# A nanobody against a Spirosoma response regulator

The surface covered by this nanobody belongs to a response regulator from Spirosoma. It consists mainly of a helix bearing both nonpolar and polar side chains, an adjacent strand, and parts of other helices. All structures and binding effects described here were computed and await experimental testing.

Target: MTASVTTPSTRSDRTFPILIIEDNPEHQVVMSYGLGQRFPQARPVFVQTTSEAVEYMQASSKNEAQAVRLILLDIYLPQPEIGWHLLTVLRHTYPRLPVIAISAYQTIEDVQRAYDLGVHSFIAKPLTTEQWINYFELLRVYWLETVTLPSDNRY

Starting nanobody: DVQLVESGGGLVQPGGSLRLSCAASGRTSSIKATGWFRQAPGKAREFVVAITRNGRTNDAVSLEGRFTISRDNAKNTVYLQINSLRPEDTAVYYCASLVSRRPPGSRAYRNQLYWGQGTLVTVSS

Here is the predicted structure of the unmutated complex.
Amino acid sequence: MTASVTTPSTRSDRTFPILIIEDNPEHQVVMSYGLGQRFPQARPVFVQTTSEAVEYMQASSKNEAQAVRLILLDIYLPQPEIGWHLLTVLRHTYPRLPVIAISAYQTIEDVQRAYDLGVHSFIAKPLTTEQWINYFELLRVYWLETVTLPSDNRY
Amino acid sequence: DVQLVESGGGLVQPGGSLRLSCAASGRTSSIKATGWFRQAPGKAREFVVAITRNGRTNDAVSLEGRFTISRDNAKNTVYLQINSLRPEDTAVYYCASLVSRRPPGSRAYRNQLYWGQGTLVTVSS
Repeated sequence: MTASVTTPSTRSDRTFPILIIEDNPEHQVVMSYGLGQRFPQARPVFVQTTSEAVEYMQASSKNEAQAVRLILLDIYLPQPEIGWHLLTVLRHTYPRLPVIAISAYQTIEDVQRAYDLGVHSFIAKPLTTEQWINYFELLRVYWLETVTLPSDNRY
Repeated sequence: DVQLVESGGGLVQPGGSLRLSCAASGRTSSIKATGWFRQAPGKAREFVVAITRNGRTNDAVSLEGRFTISRDNAKNTVYLQINSLRPEDTAVYYCASLVSRRPPGSRAYRNQLYWGQGTLVTVSS
């Protein structure tokens, strides 16, 4: 009989708020499908602009139940300069919140820039439905089932 | 609060054409984009193409331009024109709409994908 120990068996049942910053609603369609297939615990919020992202983060930071656990940021919004600026803002404002940068283009300079700005990871944007499905499976296993996040102390 | 009904599937000969329809009802003003997926026997469902509320499209390169999406806003209907049909195009075709909604008393937007029941396209070998 274990006492005073929170069991890890409840991790896979909990919801997982993710902010997804993607300006193309058609890409949001395929991402929503992939999330449903392999990461159904995700509670995705899609925003299309920097102002929407900033406004959502400000509102959600006031409500611990809706606190974002992970950000997926497409660097091209639609210009990469917009994405780089937003990344800088998010990393300065929310230093404990992991951000995964997604980009259609991966020059050595862009990769170095992303990590200098403190992303968790920088990935090539998936091109096919199966690649999105597989990517979201990896996200579920890693972020929901494996890692400990600062907000996890609020069970 | 959004319902989608596909129609227009059937049996066709190779090289033929079909036009599939996806009629939307309910809170259709909340739809941001509608896309088509297909699922061939024994295979995973795959994205085909989508159209936004403002008419943007994303053709999949693997389909060699044979699939064209269009929209009739007066009928709340999205169409998929499939040309030069091949036996490997045999699949159930599903439409899906990305709906943005704001629950009462919430400042947060939630996006949800709503599905039709599918329409079968069979291309005879």

Residues are numbered sequentially along each chain, not by an antibody scheme. Each design was made from, and compared with, the best one so far, called the template.

## L113M

The binder's L113, in CDR3, lay against the target's helical residues S32 and Y33. With L113M, predicted binding came out about equal to the template's, and leucine stayed. Methionine touched the same two residues, probably because it is similarly hydrophobic and close in size.

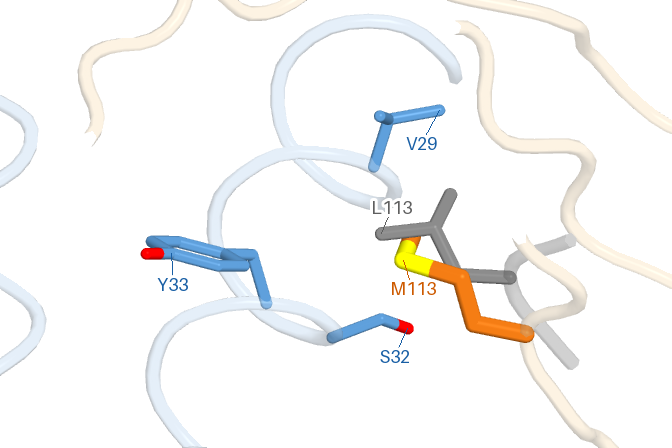
L113M beside target V29, S32 and Y33, with the old side chain gray, the new one orange and target residues blue. Each close-up shows one of several predicted models, with close polar atoms joined by dashes; the description keeps to bonds found in a majority of the models.

## A33W

In CDR1, the binder's A33 only grazed target P25 and V29. A33W greatly destabilized the modelled complex and was dropped. No reliable binding pose emerged, suggesting that the indole ring needed more room than the helix allowed.

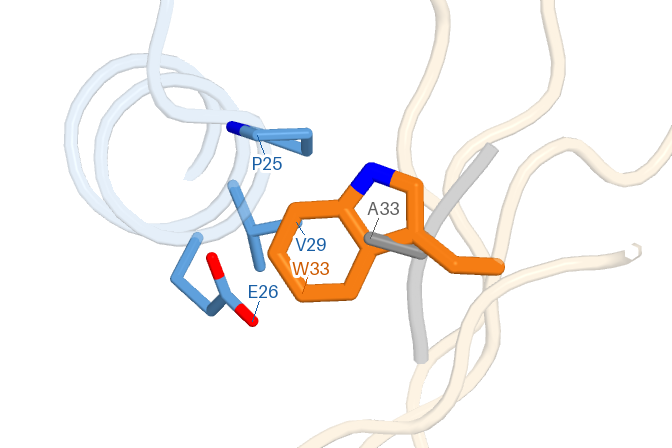
A33W near target P25, E26 and V29.

## L113P

Proline replaced the binder leucine that met target S32 and Y33. Predicted affinity was severely compromised, and the template stood. The nanobody could not be placed with confidence. Proline lacks leucine's reach and constrains the backbone, and either could have upset this contact.

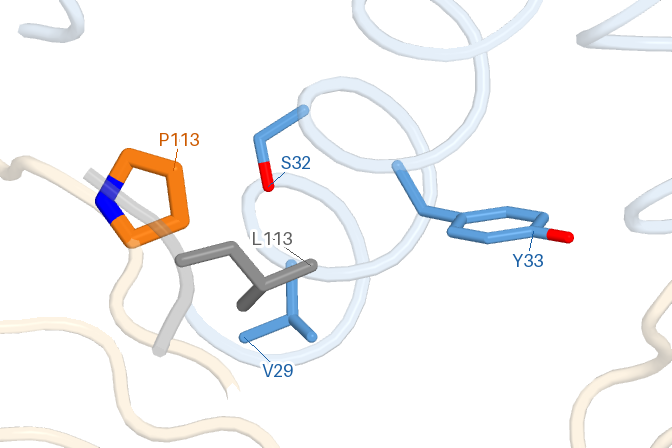
L113P near target V29, S32 and Y33.

## A33D

Aspartate took the place of the binder's A33, at the edge of target P25 and V29. With A33D, computed binding came out far weaker, so alanine remained. There was no dependable pose. A carboxylate would plausibly be costly to bury against these nonpolar residues, especially with the target's acidic E26 nearby.

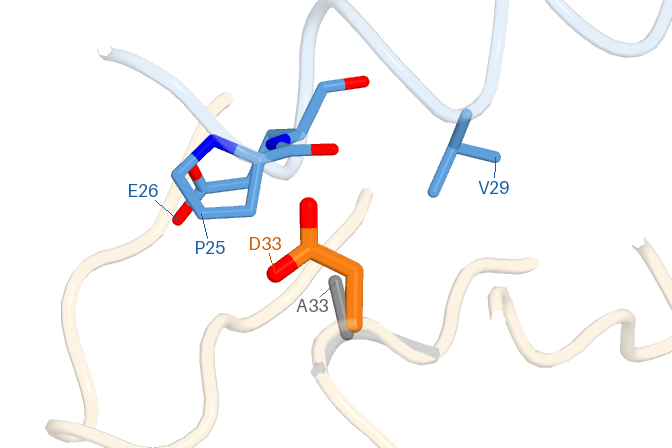
A33D laid onto the template's pose, with target P25, E26 and V29.

## L98V

The binder's L98, in CDR3, rested on target Q28. L98V destabilized the predicted complex and was not kept. Valine touched target V29 instead, and its shorter side chain apparently could not span the distance to Q28.

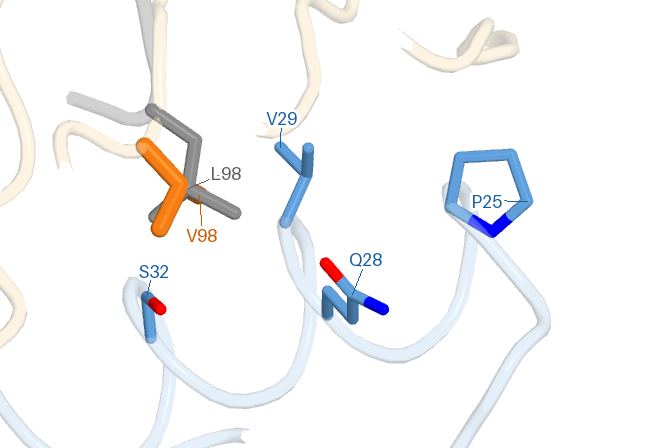
L98V among target P25, Q28, V29 and S32.

## L113R

Arginine was substituted for the binder's L113, the neighbor of target S32 and Y33. Expected affinity fell steeply, leaving the template in place. No convincing pose was found. A long, charged side chain was probably a poor match for a site where leucine and methionine had made nonpolar contacts.

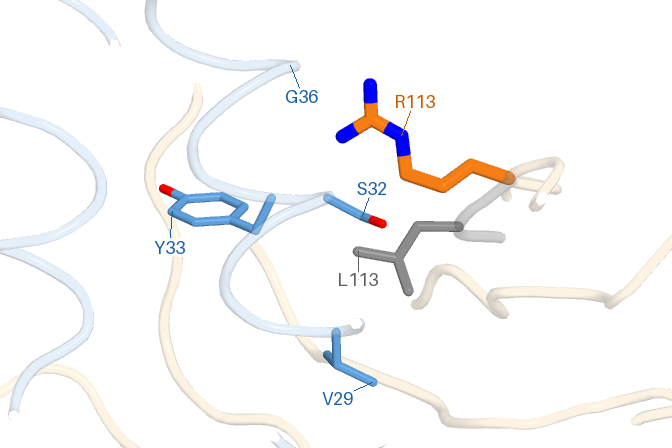
L113R near target V29, S32, Y33 and G36.

## A33V

Valine replaced the binder's A33, whose methyl group scarcely reached target P25 and V29. With A33V, predicted binding came out stronger, and this design became the template. Valine sat firmly against both residues. Its two extra carbons seemed to fill a small hydrophobic gap without tryptophan's bulk or aspartate's charge.

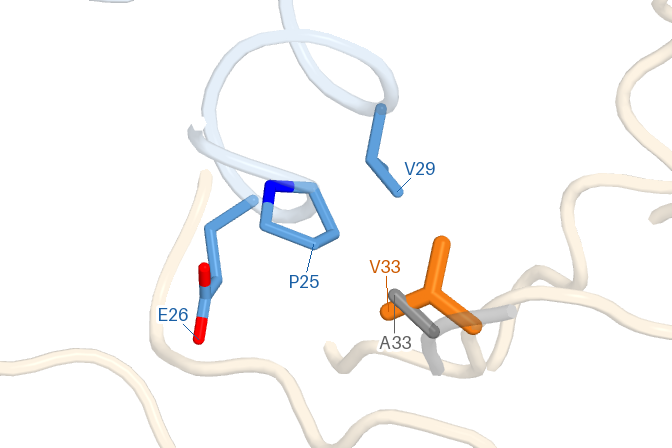
A33V beside target P25, E26 and V29.

## K32E

The binder's K32, in CDR1, had hydrogen-bonded to target Q28 in the starting design, but in the current template it merely brushed target F46. K32E strongly destabilized the computed complex, and lysine was retained. Glutamate made no persistent contact with the target. So light a lost contact hardly explains the penalty, though the charge reversal or the loss of a hydrogen-bond donor may have mattered.

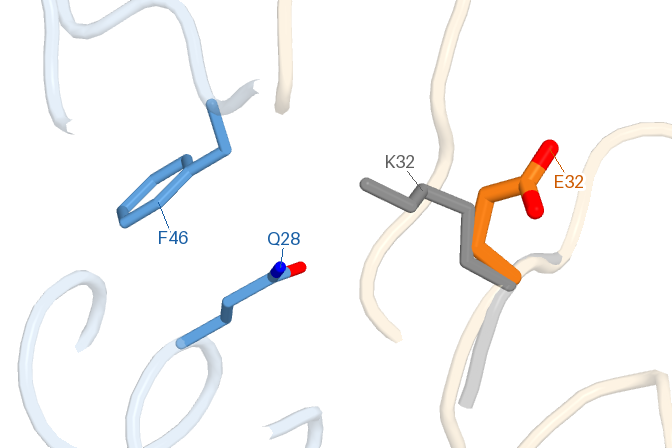
K32E near target Q28 and F46.

## A108L

In CDR3, the binder's A108 touched target Y56. Predicted affinity improved with A108L, which joined A33V in the template. Leucine kept the Y56 contact and extended to target A59, S60 and Q66, while the binder's Y109 gained a backbone hydrogen bond to Y56. The larger side chain likely covered surface that alanine had left exposed and helped seat the loop.

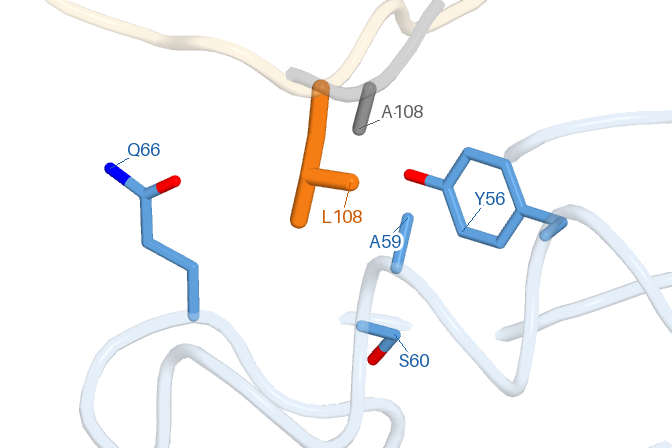
A108L with target Y56, A59, S60 and Q66.

## N111D

The binder's N111, in CDR3, lay along the target's strand. It shared a backbone-to-backbone hydrogen bond with P44, hydrogen-bonded to the backbone of F46, and pressed against that residue. With N111D, modelled binding came out far weaker, and asparagine stayed.

Aspartate preserved all these contacts, although the binder's F47 lost touch with target V29. The contacts alone do not account for so large a drop. One possibility is that a charged group, lacking asparagine's amide donor, was poorly satisfied against the strand.

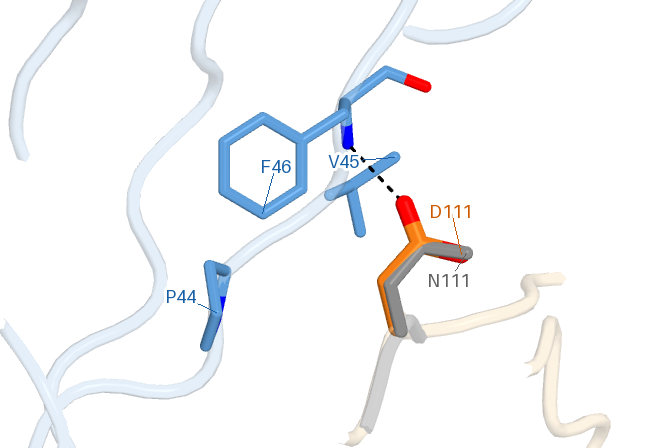
N111D along target P44, V45 and F46.

## R110Y

The binder's R110, also in CDR3, held its positive charge close to that of target R43. R110Y stabilized the predicted complex and was carried forward with A33V + A108L. Tyrosine lay against R43, while the binder's F47 lost a backbone hydrogen bond to target T129. Relief of charge repulsion, perhaps aided by the new packing, appeared to outweigh that loss.

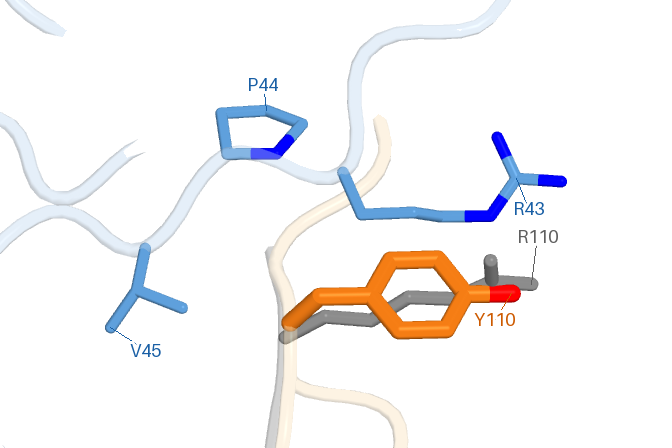
R110Y beside target R43, P44 and V45.

## Y110N

Asparagine replaced the binder's new Y110, which leaned on target R43. Computed affinity was essentially unaltered, and the template kept tyrosine. Asparagine also rested against R43. Since a small neutral amide served about as well as an aromatic ring, the earlier gain probably came mostly from removing the positive charge.

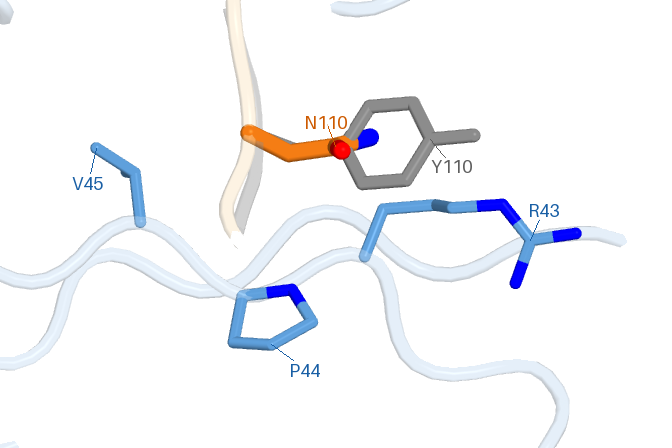
Y110N beside target R43, P44 and V45.

## A50G

In CDR2, the binder's A50 touched target E26 and formed a backbone hydrogen bond with it. With A50G, predicted binding came out about the same, so alanine was left in place. Glycine gave up the packing but kept the hydrogen bond, implying that the methyl group contributed little.

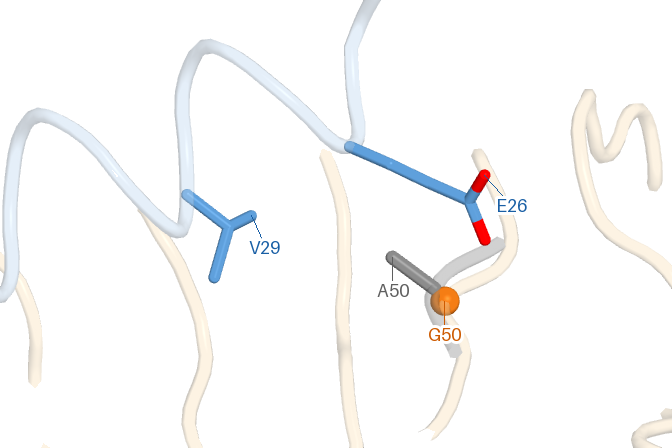
A50G near target E26 and V29.

## V33Y

Tyrosine replaced the binder's V33, which was nestled against target P25 and V29. V33Y greatly destabilized the modelled complex and was discarded. The ring touched P25 and E26 but no longer V29. Elsewhere, binder A50 lost its packing against target E26, binder L98 against target F46, and binder Y109 against target V45. Like tryptophan, tyrosine seemed too large, and it may have pried the interface apart.

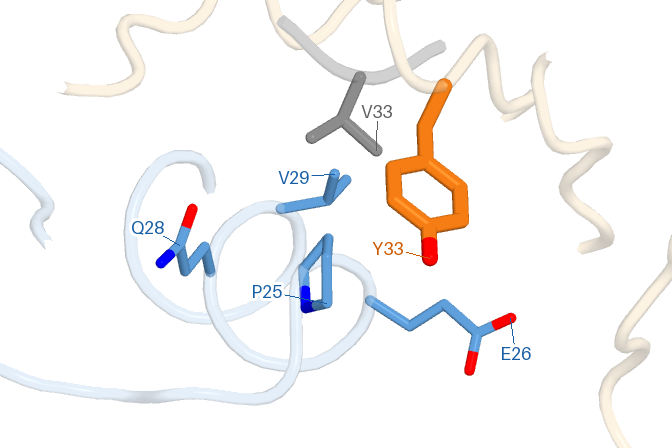
V33Y among target P25, E26, Q28 and V29.

## L113Y

Tyrosine was introduced at the binder's L113, which still met target S32 and Y33. Predicted affinity was severely compromised, and leucine was kept. No trustworthy pose resulted. The broad, rigid ring presumably could not fit where the more pliable aliphatic chains had.

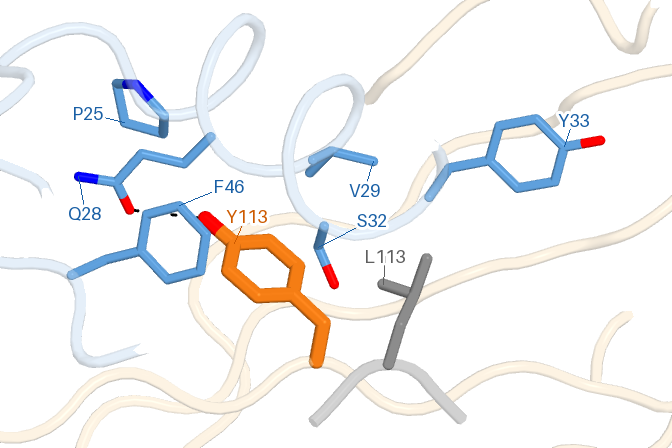
L113Y near target P25, Q28, V29, S32, Y33 and F46.

## What the target asks of a binder

The best design carried A33V + A108L + R110Y. It had a confidently modelled interface and was predicted to bind far more strongly than the starting nanobody.

Final nanobody: DVQLVESGGGLVQPGGSLRLSCAASGRTSSIKVTGWFRQAPGKAREFVVAITRNGRTNDAVSLEGRFTISRDNAKNTVYLQINSLRPEDTAVYYCASLVSRRPPGSRLYYNQLYWGQGTLVTVSS

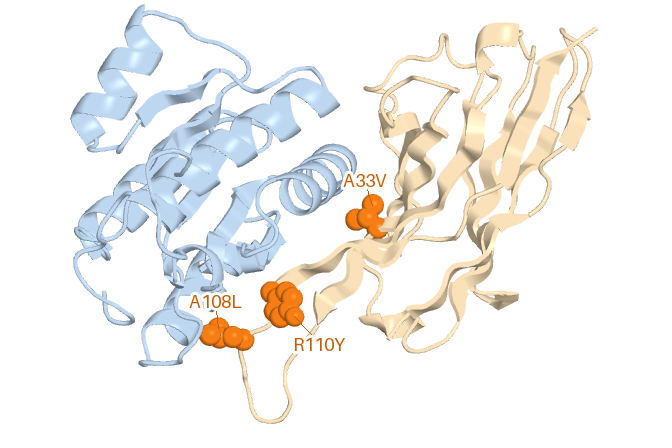
The final complex, with the target pale blue, the binder pale orange and the side chains that differ from the start as orange spheres.

Along the target's helix, the predictions favor closely fitted hydrophobic side chains. These were valine at binder position 33 against P25 and V29, leucine at 98 against Q28 and nearby F46, and leucine or methionine at 113 against S32 and Y33. The binder's framework residues F37, R45, F47 and W115 also covered this helix, but were never varied. Binder position 50 tolerated alanine or glycine, both keeping a backbone hydrogen bond to target E26.

Beyond that helix, the predictions favor leucine at binder 108 to cover target Y56 and its neighbors, and a neutral residue at 110 opposite target R43. They also favor keeping the binder's N111 and K32, both hydrogen-bonded to the backbone of target F46 in the final model. They argue against large aromatics at binder 33 or 113, acids at 32, 33 or 111, arginine at 110 or 113, proline at 113, and shortening 98 to valine.